The target is a bacterial porphobilinogen deaminase, an enzyme of tetrapyrrole biosynthesis. Its site spans a helix, neighbouring strands and their loops, faced by two helices of an 89-residue minibinder. All structures and binding effects here are computed, not measured.

Target sequence: MLSPLNHKLTEMAVRAERAFLRRLEGGCQVPIAAHASFHEGGLTLAGMVAELDGRNVVRGEVLGSGEEAEELGVRLAEELLARGADNILRNIYGK

Starting binder: NPFSEREIIELALLYFERLISEALKDANRGDEEGVRFYFRHATVNFRFLTRLLRESDDPEDRELAERVEKAYRDIVIYIIKKLKKRKNQ

Here is the predicted structure of the unmutated complex.
Amino acid sequence: MLSPLNHKLTEMAVRAERAFLRRLEGGCQVPIAAHASFHEGGLTLAGMVAELDGRNVVRGEVLGSGEEAEELGVRLAEELLARGADNILRNIYGK
Amino acid sequence: NPFSEREIIELALLYFERLISEALKDANRGDEEGVRFYFRHATVNFRFLTRLLRESDDPEDRELAERVEKAYRDIVIYIIKKLKKRKNQ
Repeated sequence: MLSPLNHKLTEMAVRAERAFLRRLEGGCQVPIAAHASFHEGGLTLAGMVAELDGRNVVRGEVLGSGEEAEELGVRLAEELLARGADNILRNIYGK
Repeated sequence: NPFSEREIIELALLYFERLISEALKDANRGDEEGVRFYFRHATVNFRFLTRLLRESDDPEDRELAERVEKAYRDIVIYIIKKLKKRKNQ
């Protein structure tokens, strides 16, 4: 078992990642990736949404506090949607 | 696309490892819904990641694809057996 501090940090990272996935509605049919980790500056969440063939990828990063983990996940998801991830998701379902 | 293929592969790999780790935690504590959630995403990510690695000109990426495939298969078998044992208790 990891130390109690490391366990709590991982829980916050996972919450950010899970909130990102849920805001994109899971994306079971498209490649979605997210990874959060703690650094001296706080919690960083990186994420992407891609077309199945990998030719169109929308990617970004956000930084925040672990207390805001779920809000951070939602914020990144909405940023990616505004930058074209909505088109990637819509094209899959609209076919 | 300004994102490099290497950066995409690295993020997909980190995510694969996270998804598998979380699915294993959920399987060990009998959380079937958590296993289904993370495993579903792991399968899509696995297909994407291995496709990118196999299409790479770098022989190290093709070797990595084989390791990822083996790890995926081994973990799938472990999770299925773990969930069957808990249901039978």

Each trial mutates the binder and is compared with the template, the best design so far.

## Trial 1

Problem: Binder Arg18 touches target Val14, Glu17 and Ala36; binder Phe48 touches target Pro31, Met48, Ala50 and Gly54. Do arginine 18 to lysine and phenylalanine 48 to leucine raise, lower or preserve predicted binding?

Solution: They roughly preserve it, and the template stays. Lys18 keeps only the Glu17 salt bridge and Leu48 only Pro31. A new hydrogen bond from binder Asn45 to target Ile32's backbone may compensate.

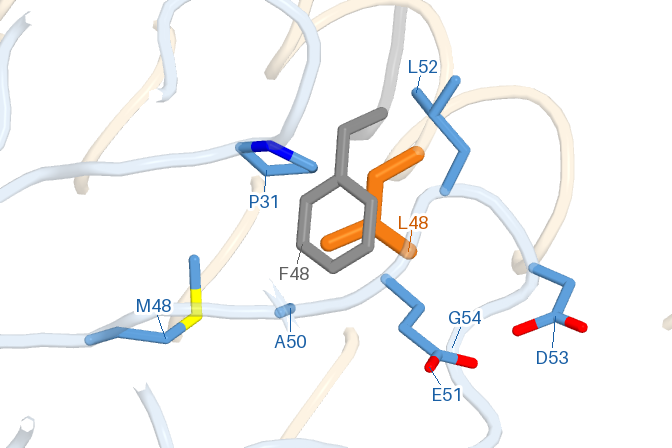
Phenylalanine 48 to leucine near target Pro31 and Met48, with the old side chain gray, the new orange and target residues blue. These views use one predicted model apiece and draw its polar contacts as dashes; the text follows the consensus of the predictions, so the two can differ.

## Trial 2

Problem: Binder Val44 rests on target Cys28; binder Arg47 has no steady partner. Is the target predicted to be held less tightly after valine 44 to alanine and arginine 47 to glycine?

Solution: No, more tightly, and both mutations enter the template. Ala44 still meets Cys28 and Gly47 touches nothing, leaving the gain unexplained by contacts.

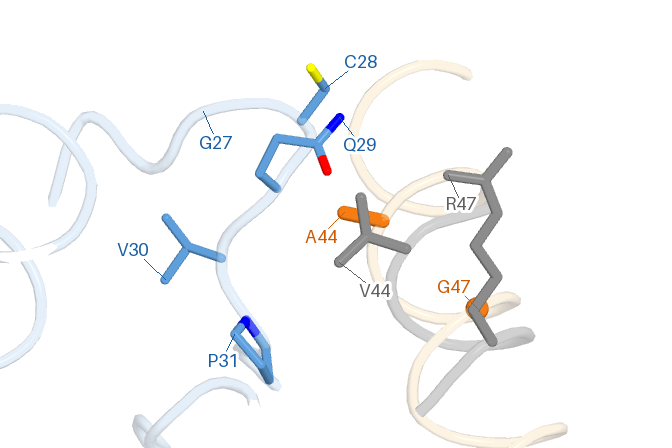
Valine 44 to alanine and arginine 47 to glycine, with target Gly27 through Pro31.

## Trial 3

Problem: Binder Lys25 grazes target Thr10; binder Asp26 makes no lasting contact. Which way does predicted affinity move with lysine 25 to glycine and aspartate 26 to glutamate?

Solution: Downward. Neither new residue engages the target; glycine may destabilize the binder's first helix.

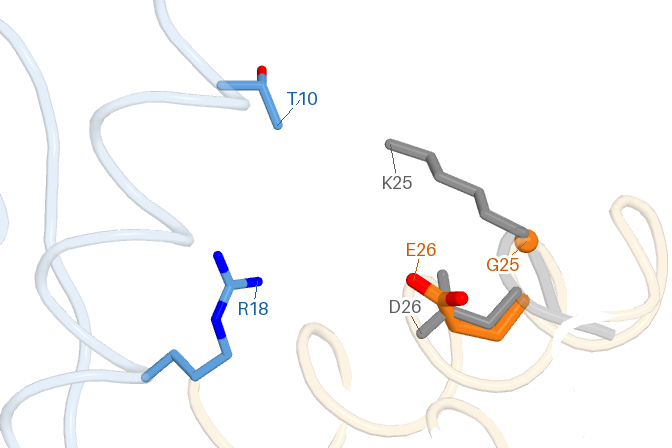
Lysine 25 to glycine and aspartate 26 to glutamate, with target Thr10 and Arg18.

## Trial 4

Problem: Binder Phe3 touches target Arg59, binder Leu11 target Ala33, Gly47 and Met48, and binder His41 target Leu21. Does modelled binding get worse or better with phenylalanine 3 to aspartate, leucine 11 to phenylalanine and histidine 41 to tryptophan?

Solution: Worse, most likely. Both new rings reach more target residues, but Asp3 leaves Arg59, and binder Arg18 loses its hydrogen bond to target Ala36's backbone. The added bulk may shift the fit.

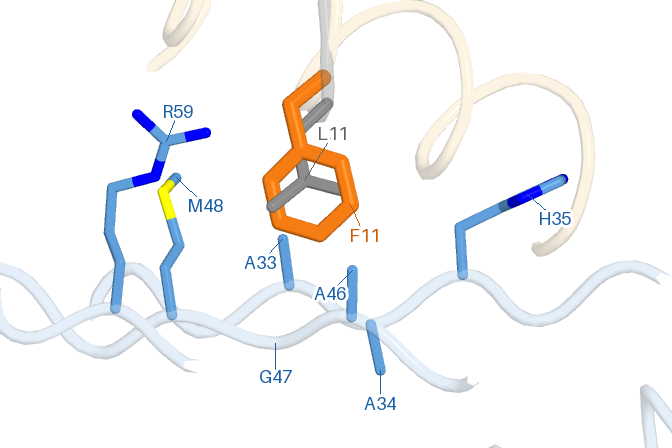
Leucine 11 to phenylalanine near target Ala33, His35 and Met48.

## Trial 5

Problem: Binder Glu7 forms a salt bridge with target Arg59; binder Glu22 lies against target Val14. Would glutamate 7 to leucine with glutamate 22 to aspartate give weaker or stronger predicted binding?

Solution: Much weaker, and no reliable pose emerges. Leucine cannot pair with Arg59's charge, and the shorter aspartate may miss Val14.

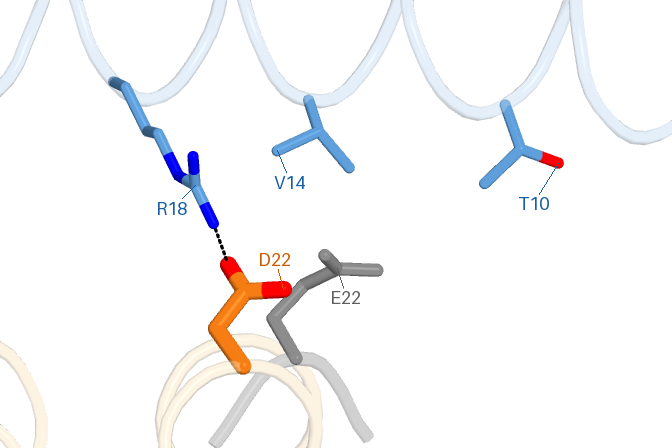
Glutamate 22 to aspartate near target Thr10, Val14 and Arg18.

## Trial 6

Problem: Binder Glu7 pairs with target Arg59, binder Tyr15 covers target Leu21 and Ile32 through Ala34, and binder Phe48 meets target Pro31 and Ala50. What is expected from glutamate 7 to alanine, tyrosine 15 to leucine and phenylalanine 48 to leucine?

Solution: Probably diminished binding. Ala7 loses Arg59, Leu15 keeps only Ala33 and Ala34, and Leu48 only Pro31. The lost salt bridge, shared with trial 5, is one suspect.

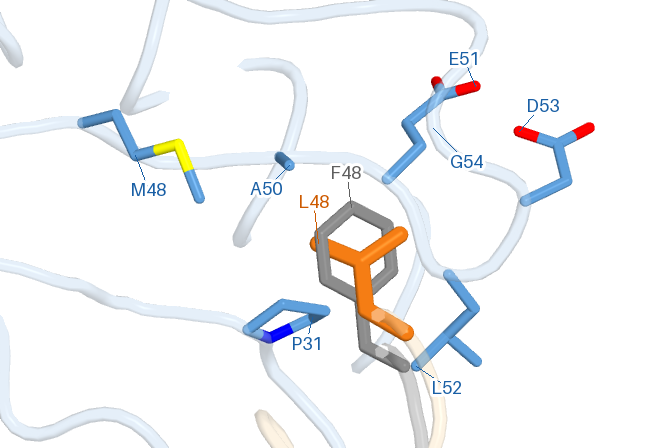
Phenylalanine 48 to leucine near target Pro31 and Ala50.

## Trial 7

Problem: Binder Leu19 and Glu33 lack steady partners; binder Arg40 touches target Cys28. Do leucine 19, glutamate 33 and arginine 40, each to tyrosine, raise, lower or preserve predicted binding?

Solution: They lower it sharply, leaving the pose uncertain. Three new rings might crowd the binder's fold or the interface.

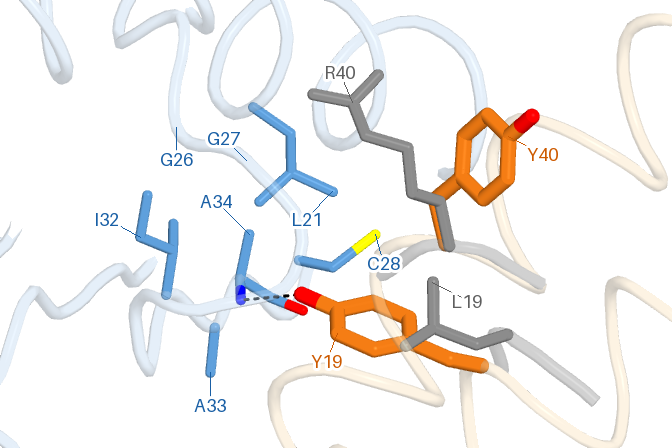
Leucine 19 and arginine 40 to tyrosine, with target Leu21, Cys28 and Ile32.

## Trial 8

Problem: Binder Leu14 lies on target His35; binder Phe37 covers target Arg18, Leu21 and Arg22. Is the target predicted to be held less tightly after leucine 14 to lysine and phenylalanine 37 to leucine?

Solution: Yes, far less tightly. Lys14 still meets His35, but Leu37 only brushes Arg18. A broad ring probably suits Leu21 and the arginines' hydrocarbon stems better.

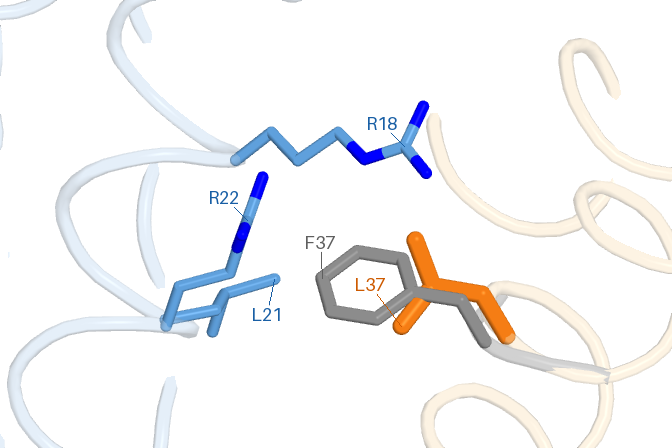
Phenylalanine 37 to leucine near target Arg18, Leu21 and Arg22.

## Trial 9

Problem: Binder Phe37 covers that same patch; binder Arg51 hydrogen-bonds to target Leu52's backbone. Which way does predicted affinity move with phenylalanine 37 to serine and arginine 51 to leucine?

Solution: Downward. Ser37 falls short of the target, and Leu51 trades the hydrogen bond for contact with target Asp53. Either loss could matter.

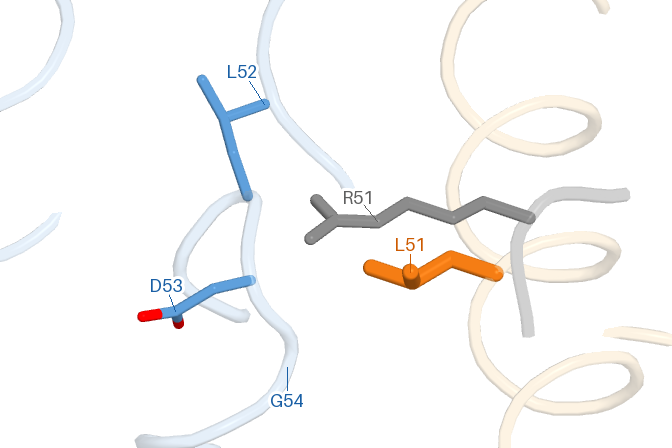
Arginine 51 to leucine near target Leu52, Asp53 and Gly54.

## Trial 10

Problem: Binder Phe3 touches target Arg59, binder Arg18 target Val14, Glu17 and Ala36, and binder His41 target Leu21. Does modelled binding get worse or better with phenylalanine 3 to glutamate, arginine 18 to valine and histidine 41 to threonine?

Solution: Much worse, with no trustworthy placement. Unlike lysine in trial 1, valine offers Glu17 no positive charge, though all three mutations may contribute.

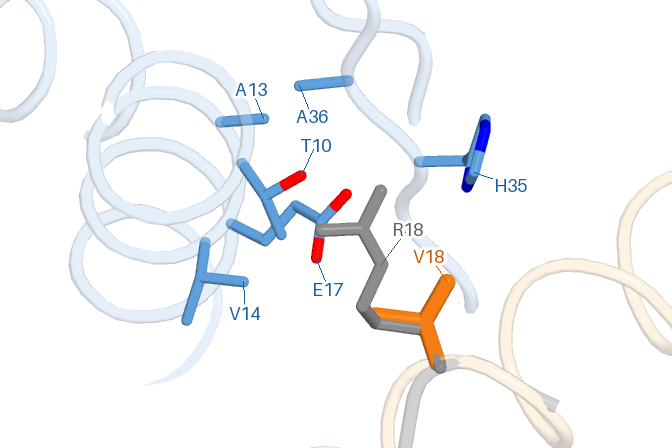
Arginine 18 to valine, overlaid on the template's pose, near target Val14 and Glu17.

## Trial 11

Problem: Binder Tyr15 covers target Leu21 and Ile32 through Ala34; binder Leu19 has no steady partner. Would tyrosine 15 to lysine with leucine 19 to phenylalanine give weaker or stronger predicted binding?

Solution: Far weaker, and the pose is unresolved. A charge on this nonpolar patch is probably costly, as a ring at 19 may be.

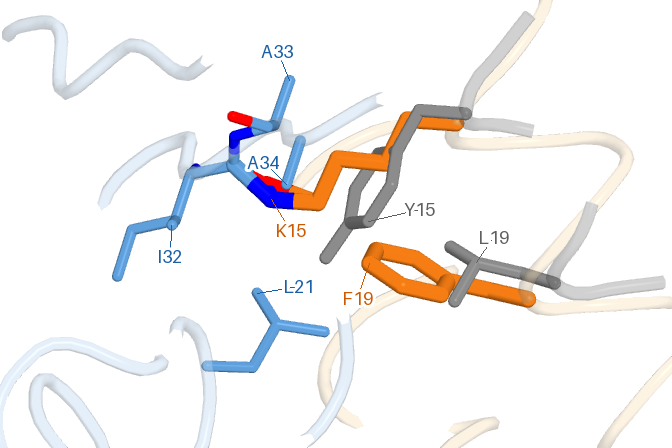
Tyrosine 15 to lysine and leucine 19 to phenylalanine, near target Leu21 and Ile32 through Ala34.

## Trial 12

Problem: Binder Ser4 makes no lasting contact; binder Tyr38 skims target Val14 and Arg18. What is expected from serine 4 to glutamate and tyrosine 38 to phenylalanine?

Solution: Probably improved binding, and both join the template. Phe38 stays clear of the target, while Glu4 forms a salt bridge with target Arg59, plausibly helping. Binder Arg40 also gains a backbone hydrogen bond with target Cys28.

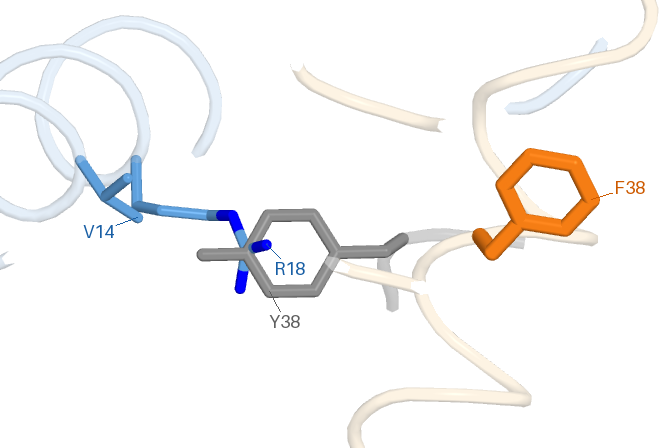
Tyrosine 38 to phenylalanine near target Val14 and Arg18.

## Trial 13

Problem: Binder Glu4 and Arg18 form salt bridges with target Arg59 and Glu17, respectively. Do glutamate 4 to proline and arginine 18 to asparagine raise, lower or preserve predicted binding?

Solution: They lower it greatly, and no dependable pose remains. Removing both charge pairs is the likely cause.

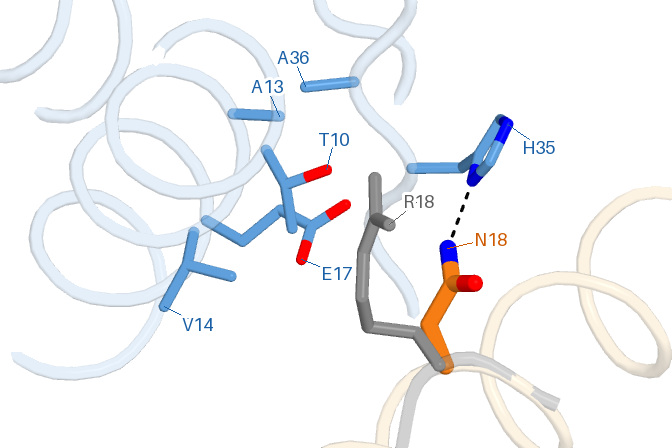
Arginine 18 to asparagine near target Val14, Glu17 and Ala36.

## Trial 14

Problem: Binder Phe37 touches target Arg18 and Leu21; binder Phe48 touches target Pro31, Met48 and Ala50. Is the target predicted to be held less tightly after phenylalanine 37 to methionine and phenylalanine 48 to leucine?

Solution: Yes, less tightly. Met37 disengages and Leu48 keeps only Pro31. Since trial 1 tolerates Leu48, position 37 is the likelier cause.

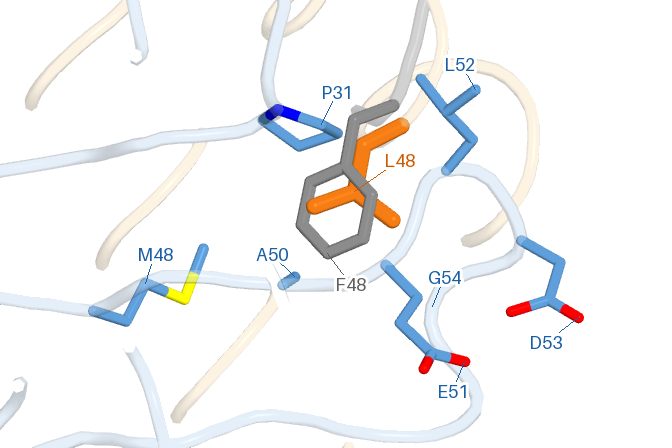
Phenylalanine 48 to leucine near target Pro31, Met48 and Ala50.

## Trial 15

Problem: Binder Glu4 pairs with target Arg59, binder Leu14 meets target His35, and binder Phe37 target Arg18 and Leu21. Which way does predicted affinity move with glutamate 4 to leucine, leucine 14 to glutamine and phenylalanine 37 to leucine?

Solution: Steeply downward. Leu4 touches Arg59 without a salt bridge, polar Gln14 stays on His35, and Leu37 loses Leu21. These changes probably compound.

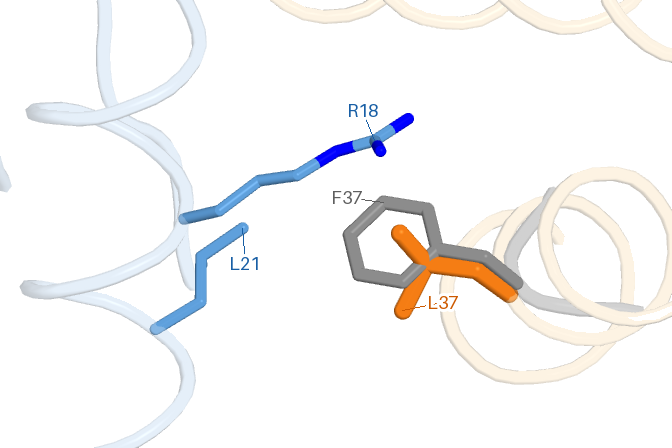
Phenylalanine 37 to leucine near target Arg18 and Leu21.

## Trial 16

Problem: Binder Leu14 rests on target His35, and binder Glu22 on target Val14. Does modelled binding get worse or better with leucine 14 to valine and glutamate 22 to arginine?

Solution: Far worse, with the placement in doubt. Valine is shorter and less suited to helices, and the new arginine may repel target Arg18.

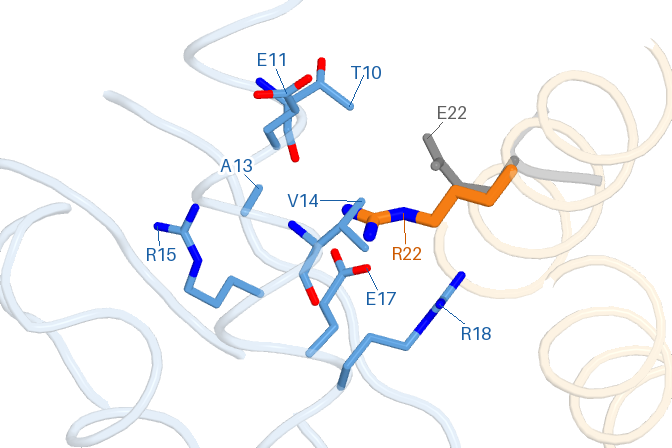
Glutamate 22 to arginine, overlaid on the template's pose, near target Val14 and Arg18.

## Trial 17

Problem: Binder Phe37 touches target Arg18 and Leu21; binder His41 grazes target Gly26. Would phenylalanine 37 to aspartate with histidine 41 to isoleucine give weaker or stronger predicted binding?

Solution: Much weaker. Asp37 finds no partner, Ile41 only skims target Leu21 and Cys28, and binder Tyr15 loses Leu21. Uncovering that nonpolar side chain is probably costly.

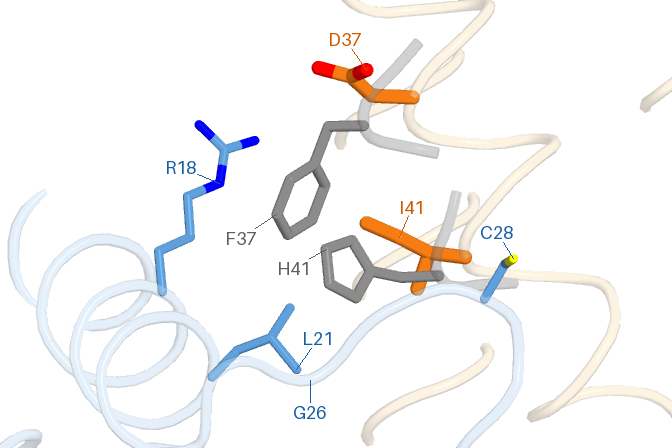
Histidine 41 to isoleucine and phenylalanine 37 to aspartate, near target Arg18, Leu21 and Cys28.

## Trial 18

Problem: Binder Tyr15 touches target Leu21, Ala33 and Ala34, binder Glu22 target Val14, and binder Arg51 target Asp53. What is expected from tyrosine 15 to alanine, glutamate 22 to leucine and arginine 51 to tyrosine?

Solution: Probably improved binding, and all three enter the template. Ala15 keeps only Ala33, Leu22 gives Val14 a nonpolar partner, and Tyr51 lies against Asp53. Binder Phe37 extends to target Arg22 and Glu25, and binder Arg40 forms a salt bridge with Glu25. The smaller Ala15 may let the helices resettle, but no mutation is tested alone.

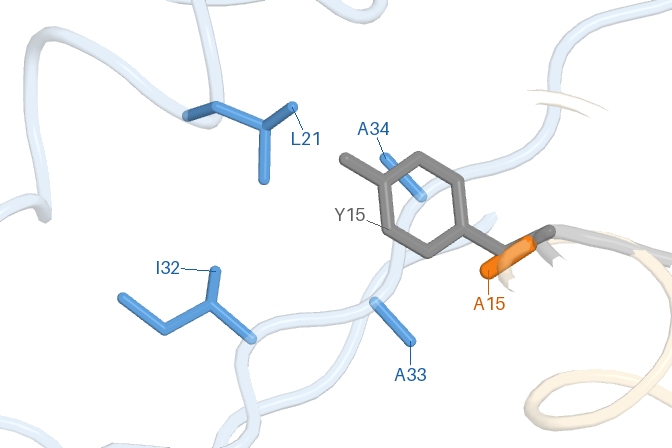
Tyrosine 15 to alanine near target Leu21 and Ile32 through Ala34.

## What the predictions favor

The best design combines the mutations of trials 2, 12 and 18. Its predicted binding is far better than the start's, with a confidently modelled interface.

Final binder: NPFEEREIIELALLAFERLISLALKDANRGDEEGVRFFFRHATANFGFLTYLLRESDDPEDRELAERVEKAYRDIVIYIIKKLKKRKNQ

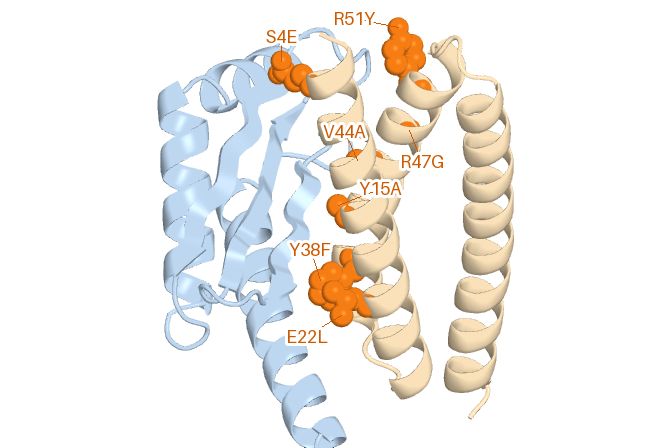
The final complex, target pale blue and binder pale orange, with side chains that differ from the start as orange spheres.

Because mutations come in groups, individual preferences remain inferences. The predictions favor glutamates at binder positions 4 and 7 for target Arg59, and a positive charge at 18 for target Glu17. Between these anchors, binder Ile8 and Leu11 cover target Met48, and binder Leu14 meets target His35. Alanine at 15 and leucine at 22 suit the nonpolar target Ala33 and Val14.

On the second helix, the predictions favor phenylalanine at 37 and histidine at 41 over target Leu21, arginine at 40 for target Glu25, and asparagine at 45 for target Ile32's backbone. Binder Phe48 covers target Pro31, though leucine can be tolerated, and binder Tyr51 meets target Asp53.

They disfavor variants that remove the charged anchors, replace Phe37, Leu14 or His41, put lysine at 15, or add a ring at 19.